Design review of a nanobody against a DUF2283 protein

The target is a small DUF2283 domain-containing protein from candidate division MSBL1, and the sequence used here may be only one domain of it. The site is a largely acidic face of strands and adjoining loops.

Target sequence: MRITYDSEANALNIRFQEGEYEKSREVSEGIIIDYSKNEEIMSIEILDADEKISPKTIESITTPSAAKSTA

Starting nanobody: QVQLVESGGGLVQAGDSLRVSCAGSGFISRRNPMGWFRQAPGKEREFVASINIGGNTLYADSVRGRFTISRDNAESMMYLQMNSLKPEDTAVYYCAADKDVRGLSKDPEDYEYWGQGTQVTVSS

Predicted complex (target, then binder):
Amino acid sequence: MRITYDSEANALNIRFQEGEYEKSREVSEGIIIDYSKNEEIMSIEILDADEKISPKTIESITTPSAAKSTA
Amino acid sequence: QVQLVESGGGLVQAGDSLRVSCAGSGFISRRNPMGWFRQAPGKEREFVASINIGGNTLYADSVRGRFTISRDNAESMMYLQMNSLKPEDTAVYYCAADKDVRGLSKDPEDYEYWGQGTQVTVSS
């Protein structure tokens, strides 16, 4: 599982697994679930994240333990 | 106002690699799904690849395995890395931004914002 936060976009991504992306569904305002062709959850996107998640949690996600893109 | 500016096009030889870039105005490339389309002379504009804020991607079959779309969140940039280029990849490459942040689309009608295009020419 990989968690990343884009502070400029104010968007949090929680990637559970890799897979071939098929479709997304917005389950509530600014919360989008991404699904694979096998209908498994690949990731959750949380837009306007600092309006939905506490500052302490966001600060924890932005510490050096956050995954960096290797691709 | 929203502006998208492509760069990095040029003339290369078959088998070469090339990276094209798209610079977006402030909030668009940070929020909206973005994509690459291309248009060769005498052909209709076709989907190449798209990416959302979460890093999920969608590719046309003709480029899958050869092209990689990516984004740079800090600089509001989107890239298309094109490997193993073929003469049939010759086209004007357009970056585009979706009008919505909910998903990825191959349909150019779902994209509201477009760049002016950058020419990619692949010689045999």
């Amino acid at each position: 599982m990989r968690i990343t936060y884009d502070s400029e976009a104010n968007a949090l991504n929680i990637r559970f697994q890799e897979g071939e992306y098929e479709k997304s569904r917005e389950v509530s305002e600014g919360i989008i679930i991404d699904y694979s062709k096998n209908e498994e959850i690949m990731s959750i996107e949380i837009l306007d994240a600092d309006e939905k998640i506490s500052p302490k949690t966001i600060e924890s996600i932005t510490t050096p333990s956050a995954a960096k893109s290797t691709a | 106002q929203v502006q998208l500016v492509e760069s990095g096009g040029g003339l290369v030889q078959a088998g070469d690699s090339l990276r094209v870039s798209c610079a977006g105005s402030g909030f668009i490339s940070r929020r909206n799904p973005m994509g690459w389309f291309r248009q060769a002379p005498g052909k209709e504009r076709e989907f190449v690849a798209s990416i959302n804020i979460g890093g999920n991607t969608l590719y046309a079959d003709s480029v899958r395995g050869r092209f990689t779309i990516s984004r740079d969140n800090a600089e509001s940039m989107m890239y298309l890395q094109m490997n193993s280029l073929k003469p049939e990849d010759t086209a004007v490459y357009y970056c585009a931004a979706d009008k919505d942040v909910r998903g990825l689309s191959k349909d150019p009608e779902d994209y509201e914002y477009w760049g002016q295009g950058t020419q990619v020419t692949v010689s045999s």

The structures are computed, and every binding effect is a prediction drawn from them, not a measurement. Numbering runs sequentially along each chain, with no antibody scheme. All swaps are in the binder, and each round is compared with the reference, the best design so far.

Round 1 combines Gly54→Asp in CDR2 with Arg102→Ser in CDR3. Gly54 hydrogen-bonds through its backbone to target Arg15, while Arg102 only grazes target Ser24, Glu26 and Ile32. The variant is predicted to bind worse. It has no reliable modelled placement. Adding a negative charge and removing a positive one may suit this acidic face poorly, but the two effects cannot be separated.

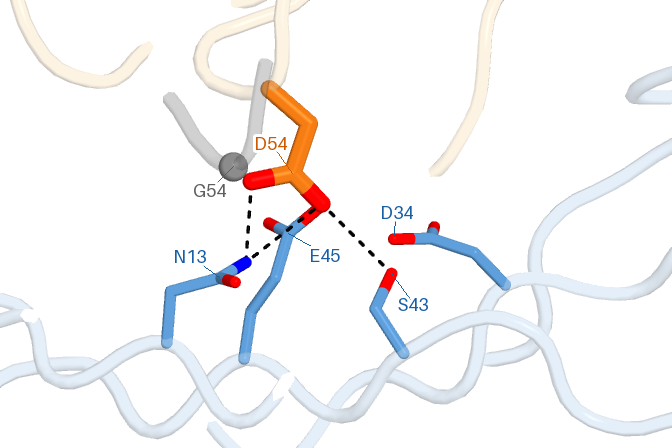
Gly54→Asp near target Asn13, Asp34, Ser43 and Glu45, with the old side chain gray, the new one orange and target residues blue. Each close-up shows one of several predicted models, with close polar atoms joined by dashes; some don't hold up in repeat predictions, and the text doesn't count them.

Round 2 makes Arg30→Asn in CDR1, with Gly54→His and Leu58→Phe in CDR2. Arg30 rests on target Glu8 and hydrogen-bonds to its backbone, Gly54 bonds to target Arg15, and Leu58 lies against target Tyr21. The variant's predicted grip is looser than before. Its position on the target is uncertain, so no single swap can be blamed.

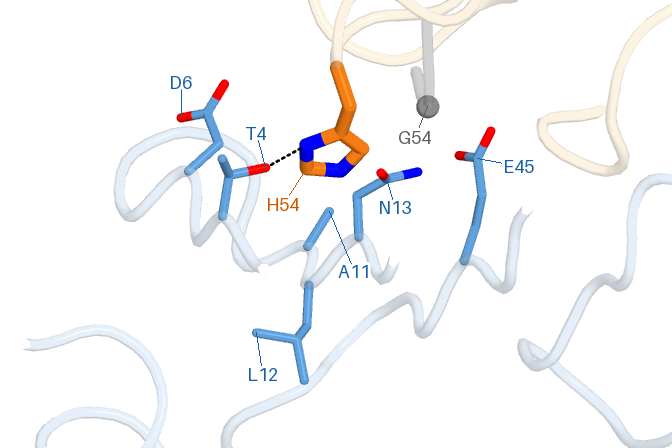
Gly54→His near target Thr4, Asp6, Ala11, Leu12, Asn13 and Glu45.

Round 3 tries Val101→Ala in CDR3, where the valine leans on target Leu47. Following this swap, the binder is predicted to bind about as strongly as before. The extra bulk of valine seems dispensable, though the modelled complex is too uncertain to show what alanine touches. The starting design remains the reference.

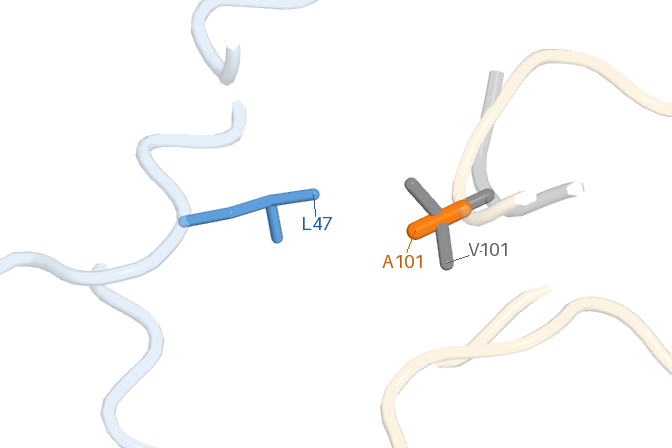
Val101→Ala beside target Leu47.

Round 4 pairs Arg30→Ile with Gly103→Val in CDR3. Arg30 engages target Glu8, and Gly103 just brushes target Tyr21 and Ser24. Predicted binding holds steady. Ile30 lies against target Glu8 and Ala9 without the hydrogen bond, Val103 meets target Ser24 and Arg25, and binder Arg102 takes over the Leu47 contact from Val101. Gains and losses may cancel, and neither swap is kept.

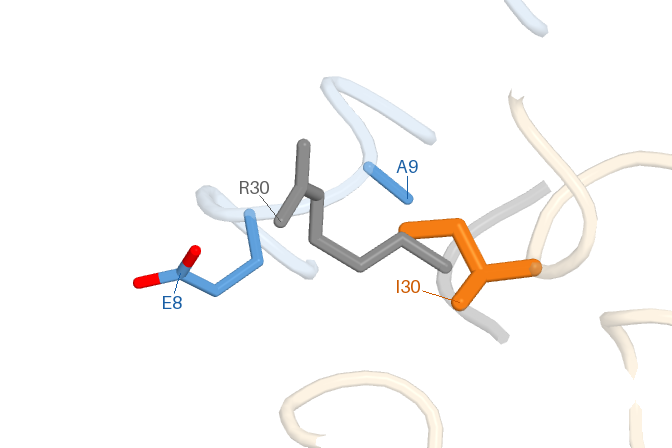
Arg30→Ile beside target Glu8 and Ala9.

Round 5 tries Asn56→Leu in CDR2, where the asparagine touches target Tyr21 and hydrogen-bonds to target Asp34. The change is predicted to help binding and enters the reference. Leucine gives up the hydrogen bond but nestles against target Tyr21, Asp34 and Met42, while binder Arg30 gains a salt bridge to target Glu8. Broader nonpolar contact plausibly outweighs the lost bond in this design.

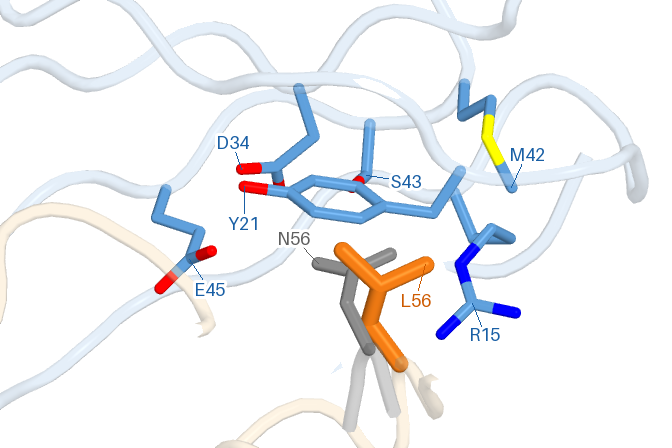
Asn56→Leu among target Arg15, Tyr21, Asp34, Met42 and Glu45.

Round 6 makes Leu104→Phe in CDR3. The leucine sits against target Tyr21 and also holds it with a backbone hydrogen bond. The variant is predicted to bind worse. No dependable arrangement of the complex emerges, so it is only a guess that the rigid ring fits less well than leucine.

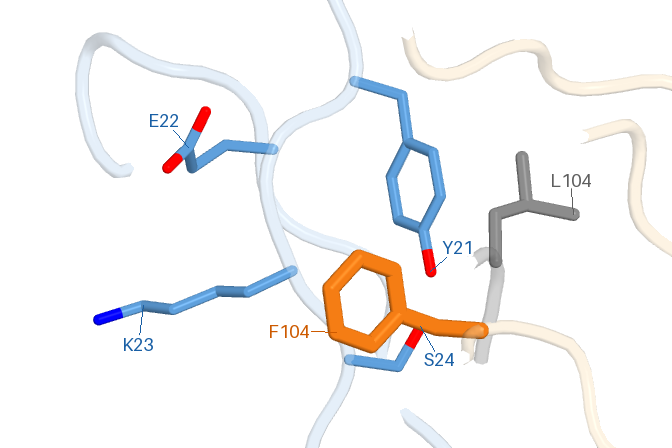
Leu104→Phe near target Tyr21, Glu22, Lys23 and Ser24.

Round 7 tries Arg102→Lys. In the current reference, the arginine lies along target Glu26 and forms a salt bridge with it. The variant's predicted grip is tighter than before, and it becomes the reference. Lysine keeps the positive charge but only skims target Ser24, so its contacts do not explain the gain.

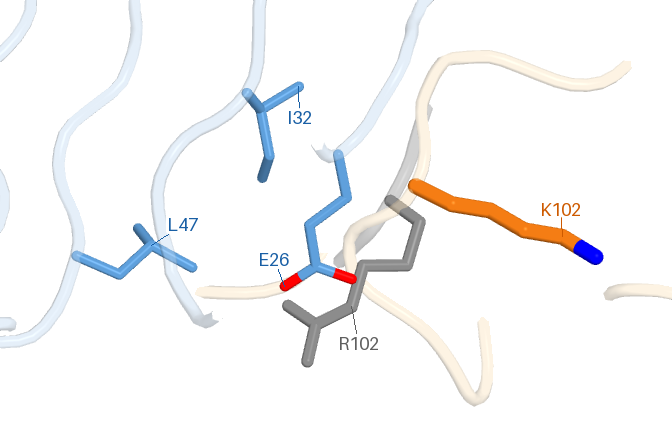
Arg102→Lys near target Glu26, Ile32 and Leu47.

Round 8 makes Arg30→Ser. The arginine now forms salt bridges with target Asp6 and Glu8 and rests against Glu8 and Ala9. Following this swap, the binder is expected to bind more weakly. Serine hardly reaches Asp6 and Ala9, and binder Phe27 and Arg31 lose hold of target Ala9 and Leu47, respectively. Since isoleucine was tolerated in round 4, albeit with a second swap, lost bulk may matter as well as lost charge.

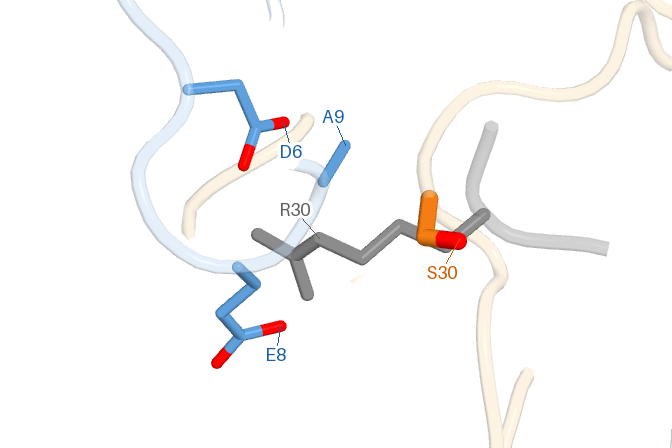
Arg30→Ser near target Asp6, Glu8 and Ala9.

Round 9 tests Arg31→Ile in CDR1, where the arginine lies against target Leu47. Predicted binding deteriorates. Isoleucine finds no lasting partner. Binder Ile53 picks up target Ala9, but Phe27 loses it, and Arg30 loses its bridge to target Asp6 and its packing against Glu8. The long arginine probably helps seat the whole loop.

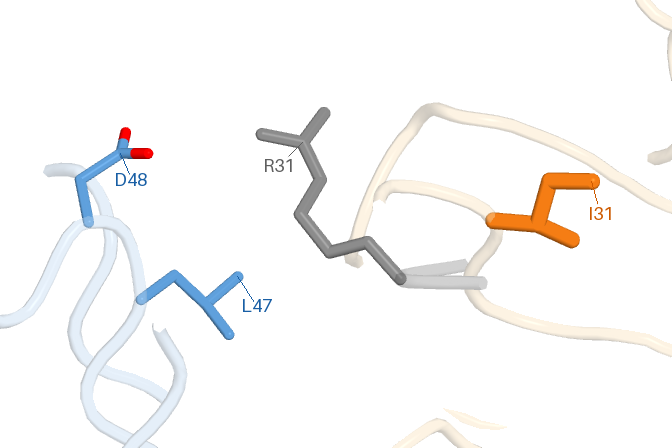
Arg31→Ile near target Leu47 and Asp48.

Round 10 combines Gly54→Phe with Val101→Ala. Gly54 offers only its backbone bond to target Arg15, and Val101 touches target Ile32 and Leu47. The change is predicted to help binding, and both swaps are kept. Phe54 retains the backbone bond and spreads over target Thr4, Ala11, Leu12 and Asn13. Ala101 still reaches Leu47, binder Lys102 picks up Ile32, and Phe27 leaves target Ala9. The ring is the likelier contributor, since Val101→Ala alone was neutral, though in an earlier design.

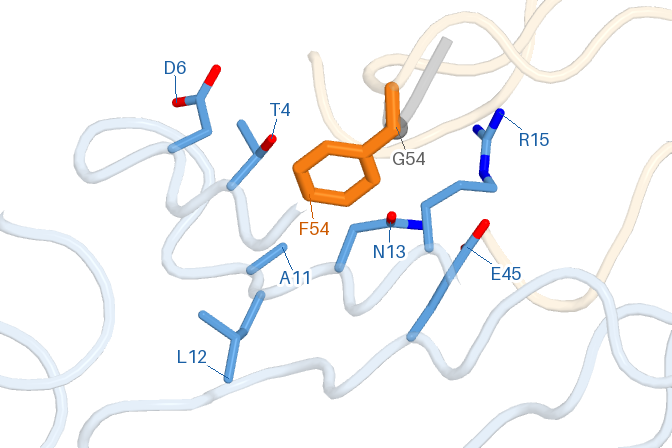
Gly54→Phe among target Thr4, Ala11, Leu12, Asn13 and Arg15.

Round 11 makes Met34→Leu in CDR1, with Leu56→Asn and Thr57→His in CDR2. Met34 has no regular target contact, Leu56 rests on target Tyr21 and Asp34, and Thr57 grazes Tyr21. The variant is predicted to bind better, and all three swaps carry forward. Leu34 and His57 add no contacts, but Asn56 hydrogen-bonds to target Arg15, Asp34 and Glu45 while still touching Tyr21. Binder Phe54 extends to Glu45, and Phe27 regains target Ala9. This undoes round 5, perhaps because asparagine is better placed with Phe54 nearby, but no swap here is tested alone.

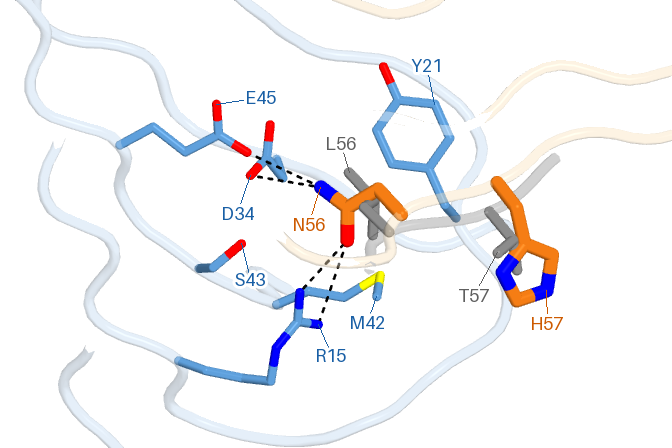
Leu56→Asn and Thr57→His near target Arg15, Tyr21, Asp34 and Glu45.

Round 12 tries Phe54→Thr. The phenylalanine covers target Thr4, Ala11, Leu12, Asn13 and Glu45, with its backbone bonded to Arg15. The variant's predicted grip is far looser than before. Threonine keeps the Arg15 bond and touches Asn13 and Glu45 but no longer covers the rest. Binder Asn56 also loses its bond to Glu45, although Phe27 gains target Glu8. This single swap suggests that the ring's broad packing matters greatly and may support the neighboring hydrogen bonds.

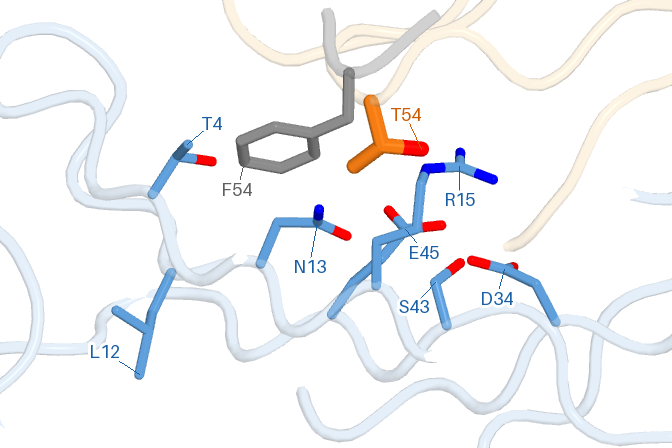
Phe54→Thr among target Thr4, Leu12, Asn13, Arg15 and Glu45.

Round 13 pairs Lys99→Ala with Ala101→Val, both in CDR3. Lys99 has no consistent target contact, and Ala101 touches target Leu47. Following these swaps, the binder is predicted to bind much more weakly. Val101 still meets Leu47 and Ala99 stays clear of the target, so the contacts leave the drop unexplained. Lys99 may supply useful charge or shape the loop, or valine may now fit less well.

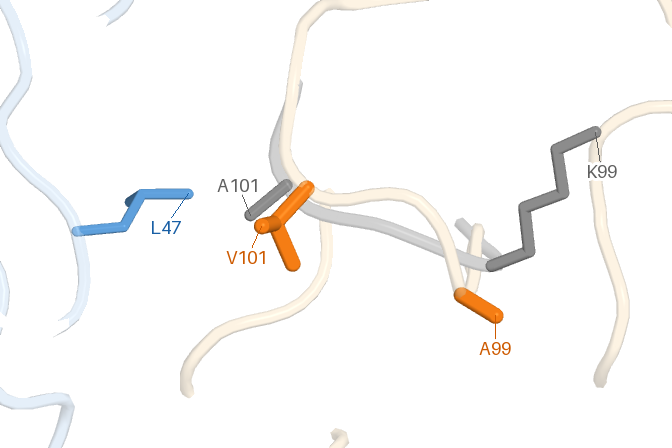
Ala101→Val and Lys99→Ala, with target Leu47.

Round 14 makes Gly103→Arg, where the glycine passes lightly by target Tyr21 and Ser24. Predicted binding declines. Arginine makes only the same faint contacts, while binder Ala101 loses target Leu47 and Phe27 loses target Ala9. The long side chain may shift the binder without finding a partner. Valine was tolerated in round 4's pair, so glycine itself may not be essential.

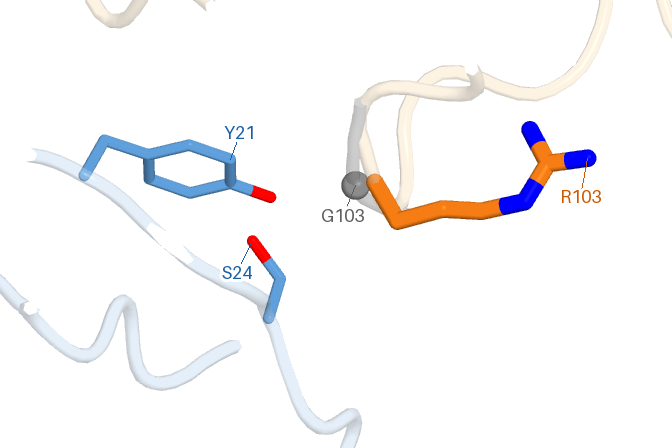
Gly103→Arg near target Tyr21 and Ser24.

Round 15 tests Leu104→Arg, at the leucine that holds target Tyr21 through both side chain and backbone. The change is predicted to hurt binding badly. Arginine still touches Tyr21, hydrogen-bonds to target Ser24 and forms salt bridges with target Asp34 and Glu45. However, the backbone bond to Tyr21 goes, as does binder Phe27's contact with target Ala9. The bridges may not repay the cost of burying a charge, and with phenylalanine also faring worse, leucine's shape appears to matter.

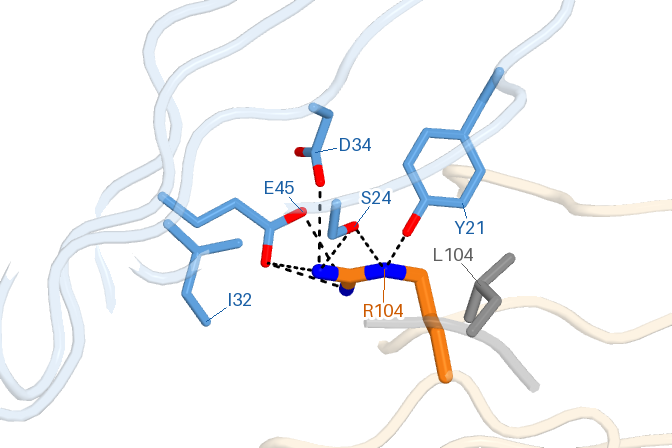
Leu104→Arg among target Tyr21, Ser24, Ile32, Asp34 and Glu45.

Round 16 makes Leu58→Ser, where the leucine lies against target Tyr21. The variant is predicted to bind worse. Serine keeps no stable contact with the target, probably because it is too short and polar to cover the tyrosine ring.

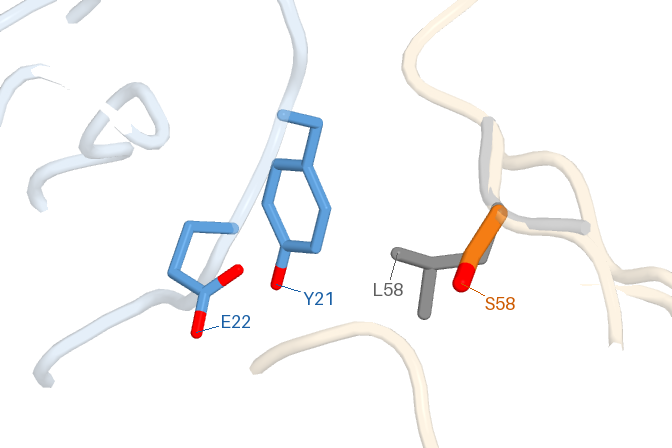
Leu58→Ser near target Tyr21 and Glu22.

The best design overall is the round 11 reference, predicted to bind far better than the start, with a confidently modelled interface. It carries Met34→Leu, Gly54→Phe, Thr57→His, Val101→Ala and Arg102→Lys, with position 56 back at asparagine.

Final nanobody: QVQLVESGGGLVQAGDSLRVSCAGSGFISRRNPLGWFRQAPGKEREFVASINIFGNHLYADSVRGRFTISRDNAESMMYLQMNSLKPEDTAVYYCAADKDAKGLSKDPEDYEYWGQGTQVTVSS

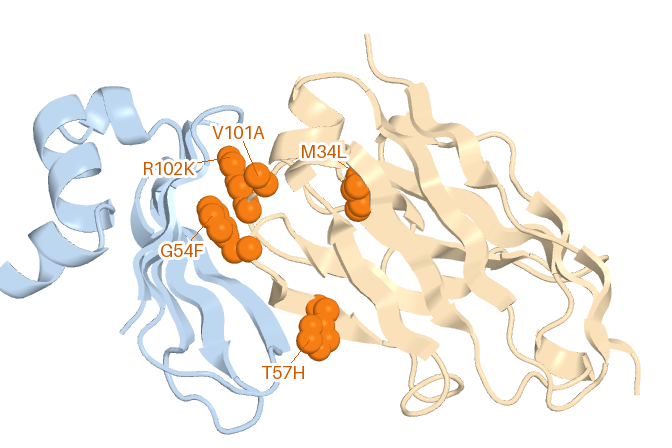
The whole final complex, with the target pale blue, the binder pale orange and side chains that differ from the start as orange spheres.

The predictions favor a large nonpolar ring at binder position 54, covering target Thr4, Ala11, Leu12 and Asn13 while its backbone bonds to Arg15. Beside it, binder Asn52 bonds to target Glu45, and Asn56 links Arg15, Asp34 and Glu45, although leucine was preferred at 56 in an earlier design. Target Tyr21 is best served by leucines at binder positions 58 and 104, and alanine at 101 suffices for target Leu47.

Positive charge is favored around this core. In the final model, binder Arg30 bridges target Asp6 and Glu8, with Arg31 nearby against Ala9, and Lys102 bridges Glu26. Binder framework Arg64 also pairs with target Glu20, though it sits close to the like-charged Lys37 and is untested.

The predictions argue against small polar residues at binder positions 30, 54 and 58, isoleucine at 31, arginine at 103, and phenylalanine or arginine at 104. Lys99 is safest left in place until it is tested alone. Even on this acidic face, extra salt bridges do not guarantee better predicted binding when they displace a well-fitted nonpolar side chain.